# Designing an antibody Fv against an integron gene cassette protein

The target is an integron gene cassette protein from Hyphomicrobiales.

Target sequence: MTNDIQTIDRKIAAFAVETFLKAGFLLGVNDGDTTTITRSRDAVAILSAMFTTDQDRLLVYRHCDNKYFGWVLFIYGNTGWDVINDYTGNIEGVMVAVGAYAQEFEPAAREC

Starting Fv, numbered sequentially along each chain: VH: EVQLLESGGGLVQPGGSLRLSCAASGFTISDHRMMWVRQAPGKGLEWVSGIGIAGGRTVYADSVKGRFTISRDNSKNTLYLQMNSLRAEDTAVYYCAYESFDFETGTRTDIWGQGTMVTVSS VL: DIQMTQSPSTLSASVGDRVTITCRASQSISSFLAWYQQKPGKAPKLLIYKASTLLSGVPSRFSGSGSGTEFTLTISSLQPDDFATYYCQQYGRYYTFGQGTKVEIK

Backbone model:
Amino acid sequence: MTNDIQTIDRKIAAFAVETFLKAGFLLGVNDGDTTTITRSRDAVAILSAMFTTDQDRLLVYRHCDNKYFGWVLFIYGNTGWDVINDYTGNIEGVMVAVGAYAQEFEPAAREC
Amino acid sequence: EVQLLESGGGLVQPGGSLRLSCAASGFTISDHRMMWVRQAPGKGLEWVSGIGIAGGRTVYADSVKGRFTISRDNSKNTLYLQMNSLRAEDTAVYYCAYESFDFETGTRTDIWGQGTMVTVSS
Amino acid sequence: DIQMTQSPSTLSASVGDRVTITCRASQSISSFLAWYQQKPGKAPKLLIYKASTLLSGVPSRFSGSGSGTEFTLTISSLQPDDFATYYCQQYGRYYTFGQGTKVEIK
């Protein structure tokens, strides 16, 4: 039961990481206290920095000028599909795809 | 310089409705998670509702679900709380608030309004 | 909802005393706990977040500790400005406040 929720959480977060990188962004990770990676394109390093606390804030930077652009907050231990807690409005284009992916898990978690 | 100012409180009968407003100045509310917190006279703080930056998420305390609606109008830089089917236990000072996180310094800050009083009484 | 229980509800203390307030969560909230100070007629002020991180400008006599389900706020040497009501708040899943602890002059 708990492992299934953690697996869904990680699948959604990993999809988000890959989707942002494919869109040309750089990423960082803040675990709720410490920023452990900044401005990276290395998906393996980014994901290895995640899942150390009950939340991660994925920091989004523009490739062209390395400037901070936005963030998405993941909160782990929910029903899996509800792991995307919030995000800045300027990354909505990417987050539409991430949200659609997350919804693929919704019926299994909410139905009797 | 950064301020939140609540308004729209007052005396209302049980079963009535009020809409609270929270006007922001010195910052843009669309960049922040916003919330309403209330405090009944002589009682503790109770979180009422929150609204996210994006993703359409609104959340409510069980005590107000189905009766209260949080919203915001970014063009007016204003947060709202629509309160319907009011009860005596909704009598409280209502605060609007937000938290700000600076990822550069790792610093978290809060800003709270001064509050607006809602009294539900026959 | 995650229930937050504070103790004591009221605490009488003198200037210079060491004051300890505890907060217990009904479920683990990791370290996602904040402490607020509120004085009469004022909005609450954030003192501590993530269980133990002091906000800039908060006096070093305040400290927080704990994780999981049990947390403490300590004032090492109570000052006149510290007579107030203190609330814990979890922010790991939605938000829930403890019922508060009033620190009064003895």
């Amino acid at each position: 039961m708990t492992n299934d929720i953690q697996t869904i959480d990680r699948k959604i977060a990993a999809f988000a990481v890959e989707t942002f990188l494919k869109a040309g962004f750089l990423l960082g990770v803040n675990d709720g206290d410490t920023t452990t990676i900044t401005r990276s394109r290395d998906a393996v390093a980014i994901l290895s920095a995640m899942f150390t606390t009950d939340q991660d804030r994925l920091l989004v930077y523009r490739h062209c000028d390395n400037k901070y652009f936005g963030w998405v907050l993941f909160i782990y231990g929910n029903t899996g599909w509800d792991v995307i807690n919030d995000y800045t409005g300027n990354i909505e284009g990417v987050m539409v795809a991430v949200g659609a992916y997350a919804q693929e898990f919704e019926p299994a978690a909410r139905e009797c | 310089e950064v301020q939140l100012l609540e308004s729209g409180g007052g005396l209302v009968q049980p079963g009535g409705s009020l809409r609270l407003s929270c006007a922001a100045s010195g910052f843009t509310i669309s960049d922040h998670r916003m919330m309403w917190v209330r405090q009944a006279p002589g009682k503790g703080l109770e979180w009422v509702s929150g609204i996210g930056i994006a993703g359409g998420r609104t959340v409510y305390a069980d005590s107000v679900k189905g009766r209260f609606t949080i919203s915001r109008d970014n063009s007016k830089n204003t947060l709202y709380l629509q309160m319907n089917s009011l009860r005596a236990e909704d009598t409280a000072v209502y605060y609007c608030a937000y938290e700000s996180f600076d990822f550069e310094t790792g610093t978290r800050t809060d800003i709270w309004g001064q509050g607006t009083m809602v009294t539900v009484s026959s | 909802d995650i229930q937050m229980t504070q103790s004591p509800s009221t605490l009488s203390a003198s200037v210079g005393d060491r004051v300890t307030i505890t907060c217990r969560a009904s479920q683990s909230i990791s370290s996602f706990l904040a402490w607020y100070q509120q004085k009469p007629g004022k909005a609450p002020k954030l003192l501590i977040y993530k269980a133990s991180t002091l906000l800039s400008g908060v006096p070093s006599r305040f400290s927080g500790s704990g994780s999981g389900t049990e947390f403490t706020l300590t004032i090492s040497s109570l000052q006149p400005d510290d007579f107030a009501t203190y609330y814990c708040q979890q922010y790991g899943r939605y938000y829930t406040f403890g019922q508060g602890t009033k620190v009064e002059i003895k």

All structures and outcomes here are computed predictions, plausible but untested by experiment.

## Candidate 1

Problem: How does heavy-chain Gly55Arg, in CDR-H2, compare with the starting design?

Solution: It ranks about the same. Glycine only grazes target Tyr87, whereas arginine rests against it, forms a salt bridge with target Asp82 and hydrogen-bonds to the backbone of target Ile84. The contacts do not explain why this brings no gain. The starting design remains the running best.

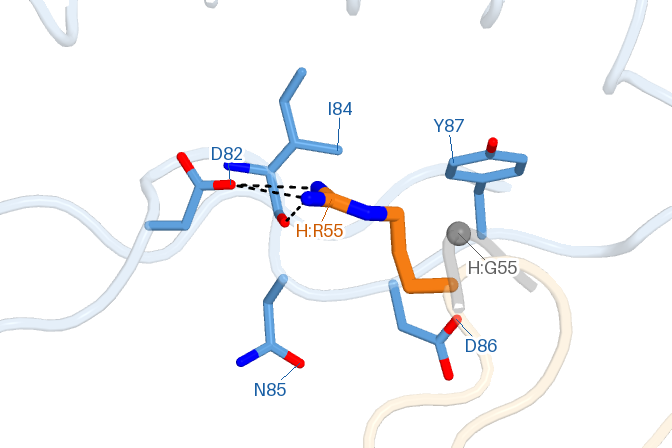
Heavy-chain Gly55Arg, with the old residue in gray, the new in orange, and target Asp82, Ile84 and Tyr87 in blue. Throughout, dashed lines are the polar contacts of just the one model drawn; the discussion ignores those that don't recur across predictions.

## Candidate 2

Problem: What happens when heavy-chain Arg33Phe/light-chain Thr53Tyr puts aromatic rings in CDR-H1 and CDR-L2?

Solution: The pair scores below the running best and is dropped. Heavy-chain Arg33 supplies a salt bridge to target Asp86 and a hydrogen bond to target Asn85, while light-chain Thr53 merely brushes target Asp33. The edited binder cannot be placed reliably, so its contacts are unknown. Losing arginine's polar bonds is a plausible cause, but the two edits cannot be separated here.

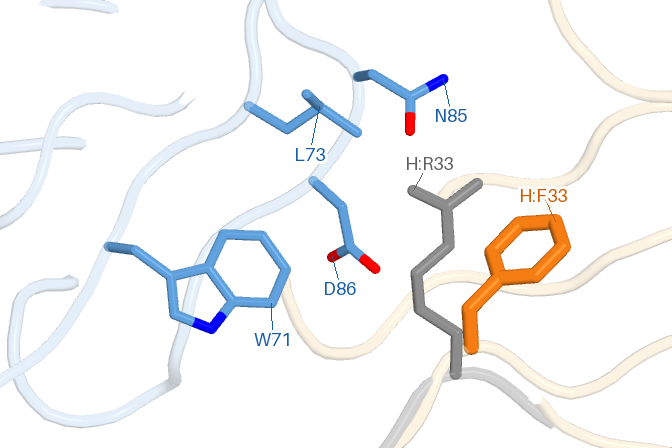
Heavy-chain Arg33Phe with target Trp71, Leu73, Asn85 and Asp86.

## Candidate 3

Problem: Does light-chain Lys50Thr, in CDR-L2, change the ranking?

Solution: The candidate comes out about level and is not kept. Lysine skims the target's Asp31, Gly32 and Asp33 loop. Threonine sits against target Asp33, and light-chain Tyr94 gains contact with target Trp81. Closer packing may offset the loss of a positive charge near this acidic loop.

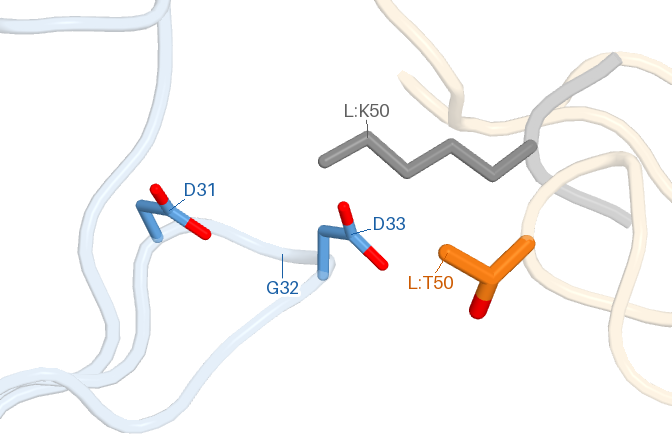
Light-chain Lys50Thr with target Asp31, Gly32 and Asp33.

## Candidate 4

Problem: How does the design fare with heavy-chain Ile53Pro in CDR-H2?

Solution: It roughly ties with the running best, so isoleucine stays. Proline preserves the packing against target Trp71, Asp86 and Thr88 and adds target Tyr87. However, it has no backbone NH, and this position's hydrogen bond to target Asp86 disappears. Neighboring heavy-chain Ala54 also loses its hold on target Asp86 and Tyr87. Gains and losses may cancel.

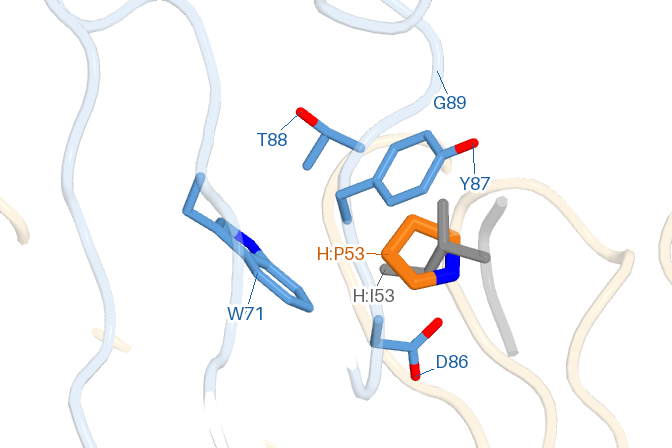
Heavy-chain Ile53Pro with target Trp71, Asp86, Tyr87 and Thr88.

## Candidate 5

Problem: Heavy-chain Arg33Glu reverses a charge in CDR-H1. What follows?

Solution: The calculation disfavors it, and arginine is retained. Although arginine lies near the like charge of target Arg57, it bonds with target Asn85 and Asp86. With glutamate, no trustworthy arrangement of the complex emerges. Facing Asp86 with another acid probably costs more than relieving the repulsion between arginines saves.

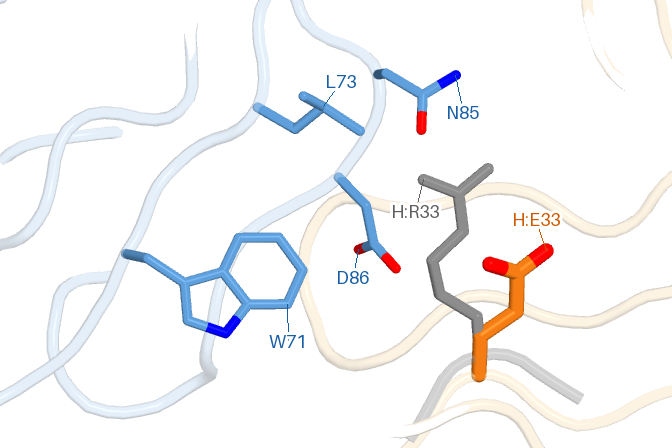
Heavy-chain Arg33Glu with target Trp71, Leu73, Asn85 and Asp86.

## Candidate 6

Problem: Where does light-chain Phe32Arg, in CDR-L1, rank?

Solution: It ranks far higher and becomes the running best. Phenylalanine simply lies against target Asp54 and Gln55. Arginine keeps the Gln55 contact, reaches target Gly32 and forms a salt bridge with Asp54. Hydrogen bonds also appear from light-chain Ser30 to target Asp33 and from light-chain Arg93 to the backbone of target Tyr76. A positive side chain likely suits these acidic loops better than a neutral ring.

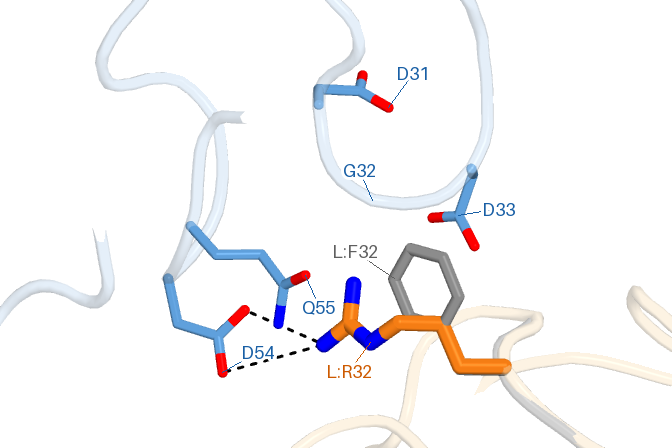
Light-chain Phe32Arg with target Gly32, Asp33, Asp54 and Gln55, the old binder superimposed on the new pose.

## Candidate 7

Problem: What does light-chain Ser31Tyr do at the adjacent CDR-L1 position?

Solution: It leaves the ranking essentially unchanged and is set aside. Serine's backbone hydrogen bond to target Asp33 gives way to tyrosine packing against the same residue, apparently an even trade. Elsewhere, heavy-chain Phe103 loses contact with target Trp71.

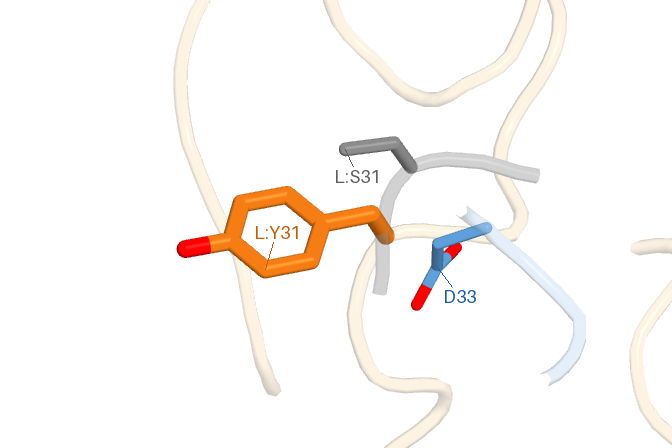
Light-chain Ser31Tyr with target Asp33.

## Candidate 8

Problem: How does light-chain Arg32Leu compare with the running best?

Solution: It scores far below, so arginine stays. Leucine still meets target Gly32 and Gln55 but cannot form the salt bridge with target Asp54. Hydrogen bonds from light-chain Ser30 to target Asp33 and from heavy-chain Arg57 to the backbone of target Ile84 also vanish. Since the local packing survives, charge looks like the missing ingredient.

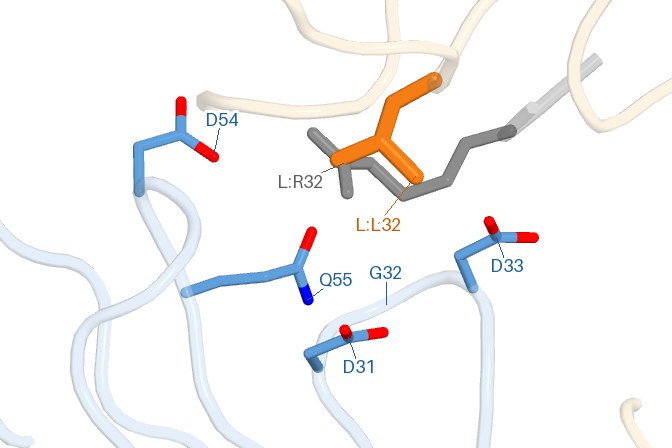
Light-chain Arg32Leu with target Gly32, Asp54 and Gln55.

## Candidate 9

Problem: What is the effect of heavy-chain Gly52Ser in CDR-H2?

Solution: The design ranks lower and is discarded. Like glycine, serine hardly reaches target Asp86, and the backbone hydrogen bond between heavy-chain Ala54 and target Tyr87 is lost. A short side chain may disturb the loop while offering nothing in return.

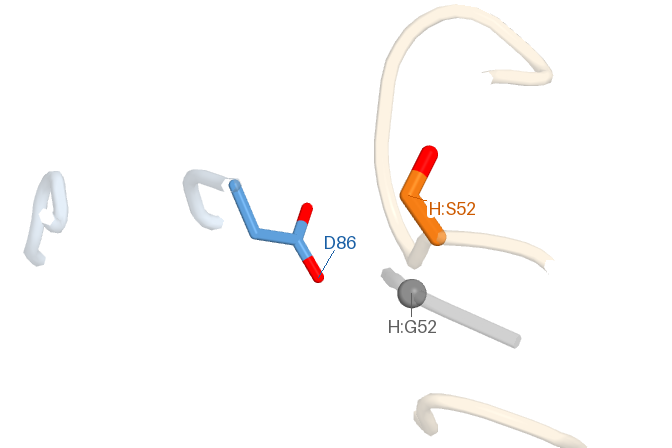
Heavy-chain Gly52Ser with target Asp86.

## Candidate 10

Problem: What is the effect of heavy-chain Gly52Lys at the same site?

Solution: The design ranks higher and becomes the running best. Where glycine scarcely meets the target, lysine lies along target Asn85 and Asp86 and hydrogen-bonds to the Asn85 backbone. The bond between heavy-chain Ala54 and target Tyr87 is lost here too, but the longer side chain seems to repay that cost.

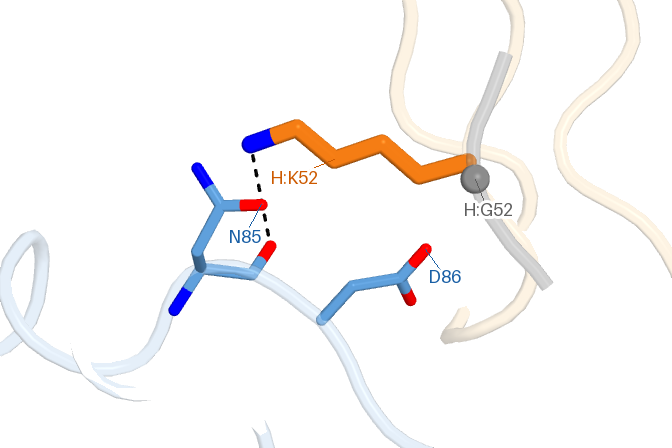
Heavy-chain Gly52Lys with target Asn85 and Asp86.

## Candidate 11

Problem: Light-chain Arg32Tyr places a polar aromatic in CDR-L1. How does it fare?

Solution: It is strongly disfavored by the calculation and is not adopted. Tyrosine contacts target Gly32, Asp54 and Gln55 and hydrogen-bonds to target Thr53 and the backbone of target Asp31. Yet target Asp54 loses its salt bridges to both this position and light-chain Arg93. Neutral hydrogen bonds appear to be a poor substitute for charge pairing here.

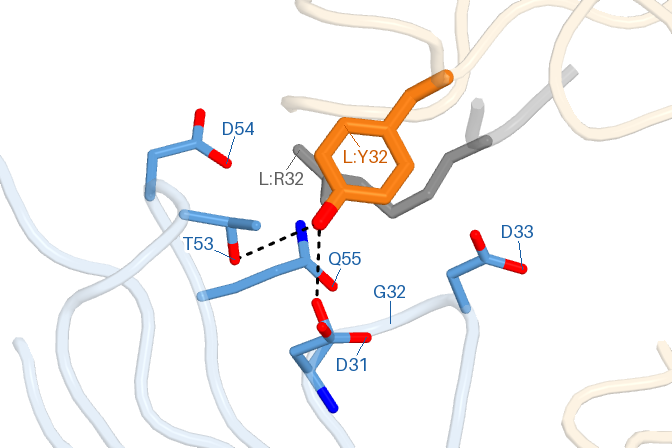
Light-chain Arg32Tyr with target Asp31, Gly32, Thr53, Asp54 and Gln55.

## Candidate 12

Problem: Where does heavy-chain Phe103Gln, in CDR-H3, leave the design?

Solution: It scores below the running best, which keeps phenylalanine. The ring lies across target Arg57, Leu59 and Trp71, all in strands. Glutamine retains only Leu59 of these and picks up target Tyr68. A flexible polar amide probably covers this largely hydrophobic patch less well.

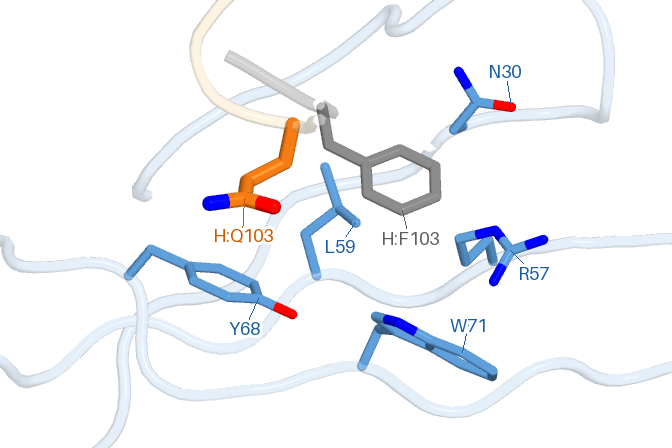
Heavy-chain Phe103Gln with target Arg57, Leu59, Tyr68 and Trp71.

## Candidate 13

Problem: What comes of heavy-chain Ala54Trp/light-chain Gly92Met, in CDR-H2 and CDR-L3?

Solution: The pair ranks lower and is dropped. Tryptophan keeps alanine's backbone bond to target Asp86 and contact with target Tyr87, adding packing against target Ile84 and Asp86 and a hydrogen bond to Tyr87. Methionine trades glycine's faint contact with target Gln55 and Ile75 for faint contact with target Asp54. The binder shifts, and heavy-chain Arg57 loses its bond to the backbone of target Asn85. Added bulk may displace the Fv, though neither edit can be blamed alone.

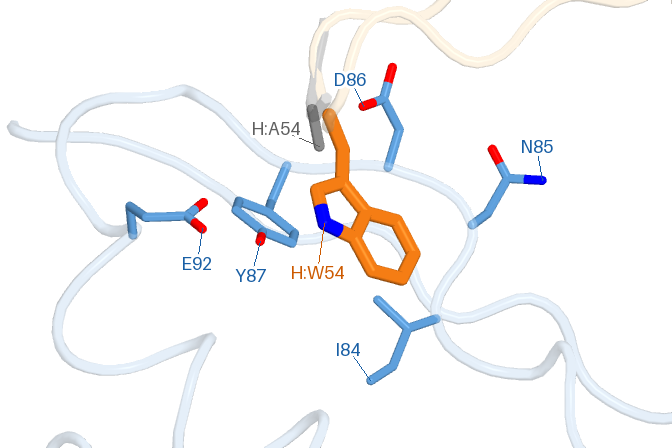
Heavy-chain Ala54Trp with target Ile84, Asn85, Asp86 and Tyr87.

## Candidate 14

Problem: Does heavy-chain Lys52Met alter the ranking?

Solution: It scores about the same, and lysine stays. Methionine gives up the contacts with target Asn85 but still rests on target Asp86, while heavy-chain Arg33 comes near the like charge of target Arg57. Taken with the glycine and serine results, this suggests that reach matters more than charge at this position.

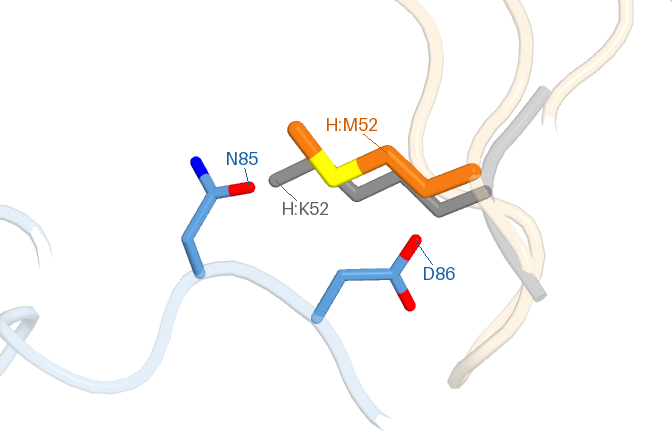
Heavy-chain Lys52Met with target Asn85 and Asp86.

## Candidate 15

Problem: What comes of light-chain Ser30Tyr/Ser31Tyr in CDR-L1?

Solution: The calculation favors the pair, making it the running best. Light-chain Tyr30 exchanges serine's hydrogen bond to target Asp33 for packing against target Thr53 and Asp54 and a bond to the Asp54 backbone. Light-chain Tyr31 turns a glancing contact with target Asp33 into packing and a backbone hydrogen bond. Light-chain Arg32 gains bonds to the backbones of target Asp31 and Gly32, and heavy-chain Phe103 swaps target Trp71 for Asn30. Ser31Tyr alone is neutral in an earlier background, so the gain may come from Tyr30 or from the combination.

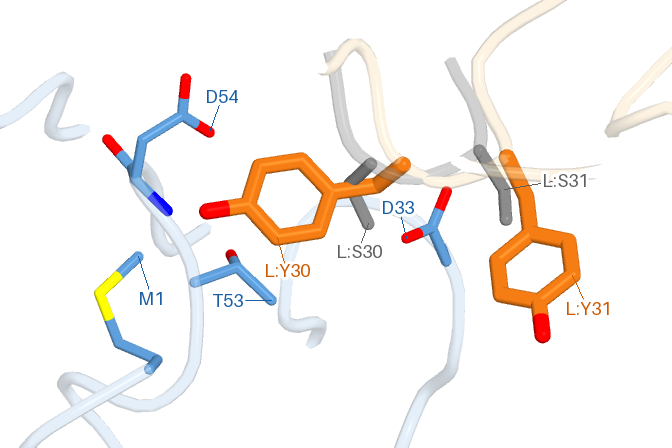
Light-chain Ser30Tyr/Ser31Tyr with target Asp33, Thr53 and Asp54.

## Candidate 16

Problem: How does light-chain Tyr30Pro compare with the running best?

Solution: It ranks far lower, so tyrosine is kept. Proline only skims target Asp33 and Asp54, without tyrosine's packing or hydrogen bond. Light-chain Arg32 loses its bonds to target Asp31 and Thr53, and heavy-chain Phe103 leaves target Asn30. Besides removing the aromatic ring, proline may constrain the loop that positions Arg32.

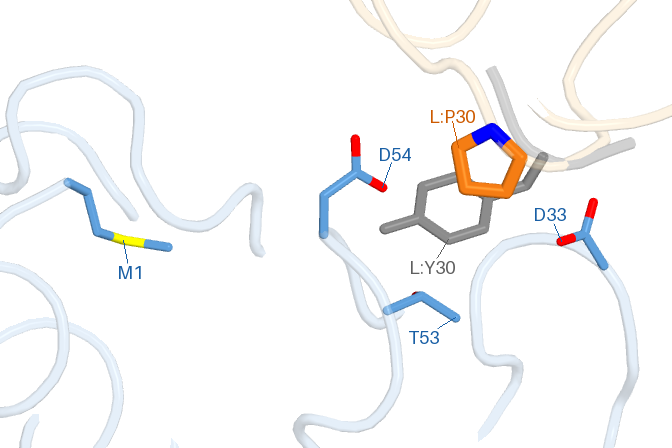
Light-chain Tyr30Pro with target Asp33, Thr53 and Asp54.

## What the target wants from a binder

The best design overall carries heavy-chain Gly52Lys and light-chain Ser30Tyr/Ser31Tyr/Phe32Arg. It ranks far above the start, and its interface is predicted with confidence.

Final sequence: VH: EVQLLESGGGLVQPGGSLRLSCAASGFTISDHRMMWVRQAPGKGLEWVSGIKIAGGRTVYADSVKGRFTISRDNSKNTLYLQMNSLRAEDTAVYYCAYESFDFETGTRTDIWGQGTMVTVSS VL: DIQMTQSPSTLSASVGDRVTITCRASQSIYYRLAWYQQKPGKAPKLLIYKASTLLSGVPSRFSGSGSGTEFTLTISSLQPDDFATYYCQQYGRYYTFGQGTKVEIK

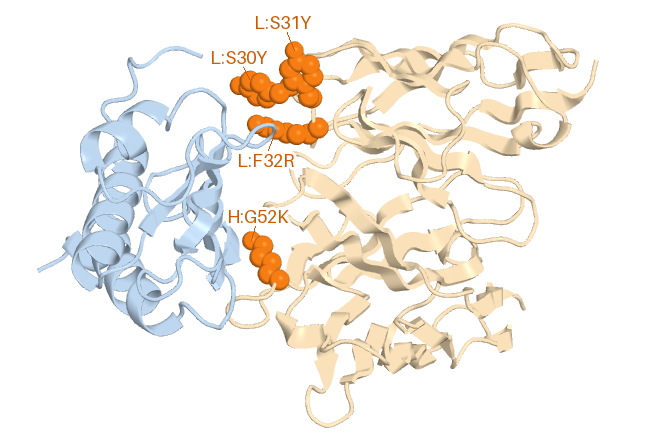
The final complex, with the target in pale blue, the binder in pale orange and side chains that differ from the start as orange spheres.

In the light chain, the predictions most clearly favor Arg32, which in the final design forms salt bridges with target Asp33 and Asp54. Phenylalanine, leucine and tyrosine all rank far lower there. Beside it, they favor the Tyr30 and Tyr31 pair lying against the same acidic loops, with light-chain Arg93 also pairing with target Asp54.

In the heavy chain, they favor Arg33 facing target Asn85 and Asp86, a long side chain such as lysine or methionine at position 52, and aromatic Phe103 over target Arg57 and Leu59. Heavy-chain Ile53 and Ala54 add backbone bonds to target Asp86, although proline is tolerated at position 53.

The predictions argue against proline at light-chain position 30 and, in the heavy chain, glutamate at 33, serine at 52 and glutamine at 103. They also disfavor enlarging heavy-chain Ala54 and light-chain Gly92 together. Extra contacts alone do not reliably raise the ranking; the favored side chains appear to match the local charge and reach the target without displacing the binder.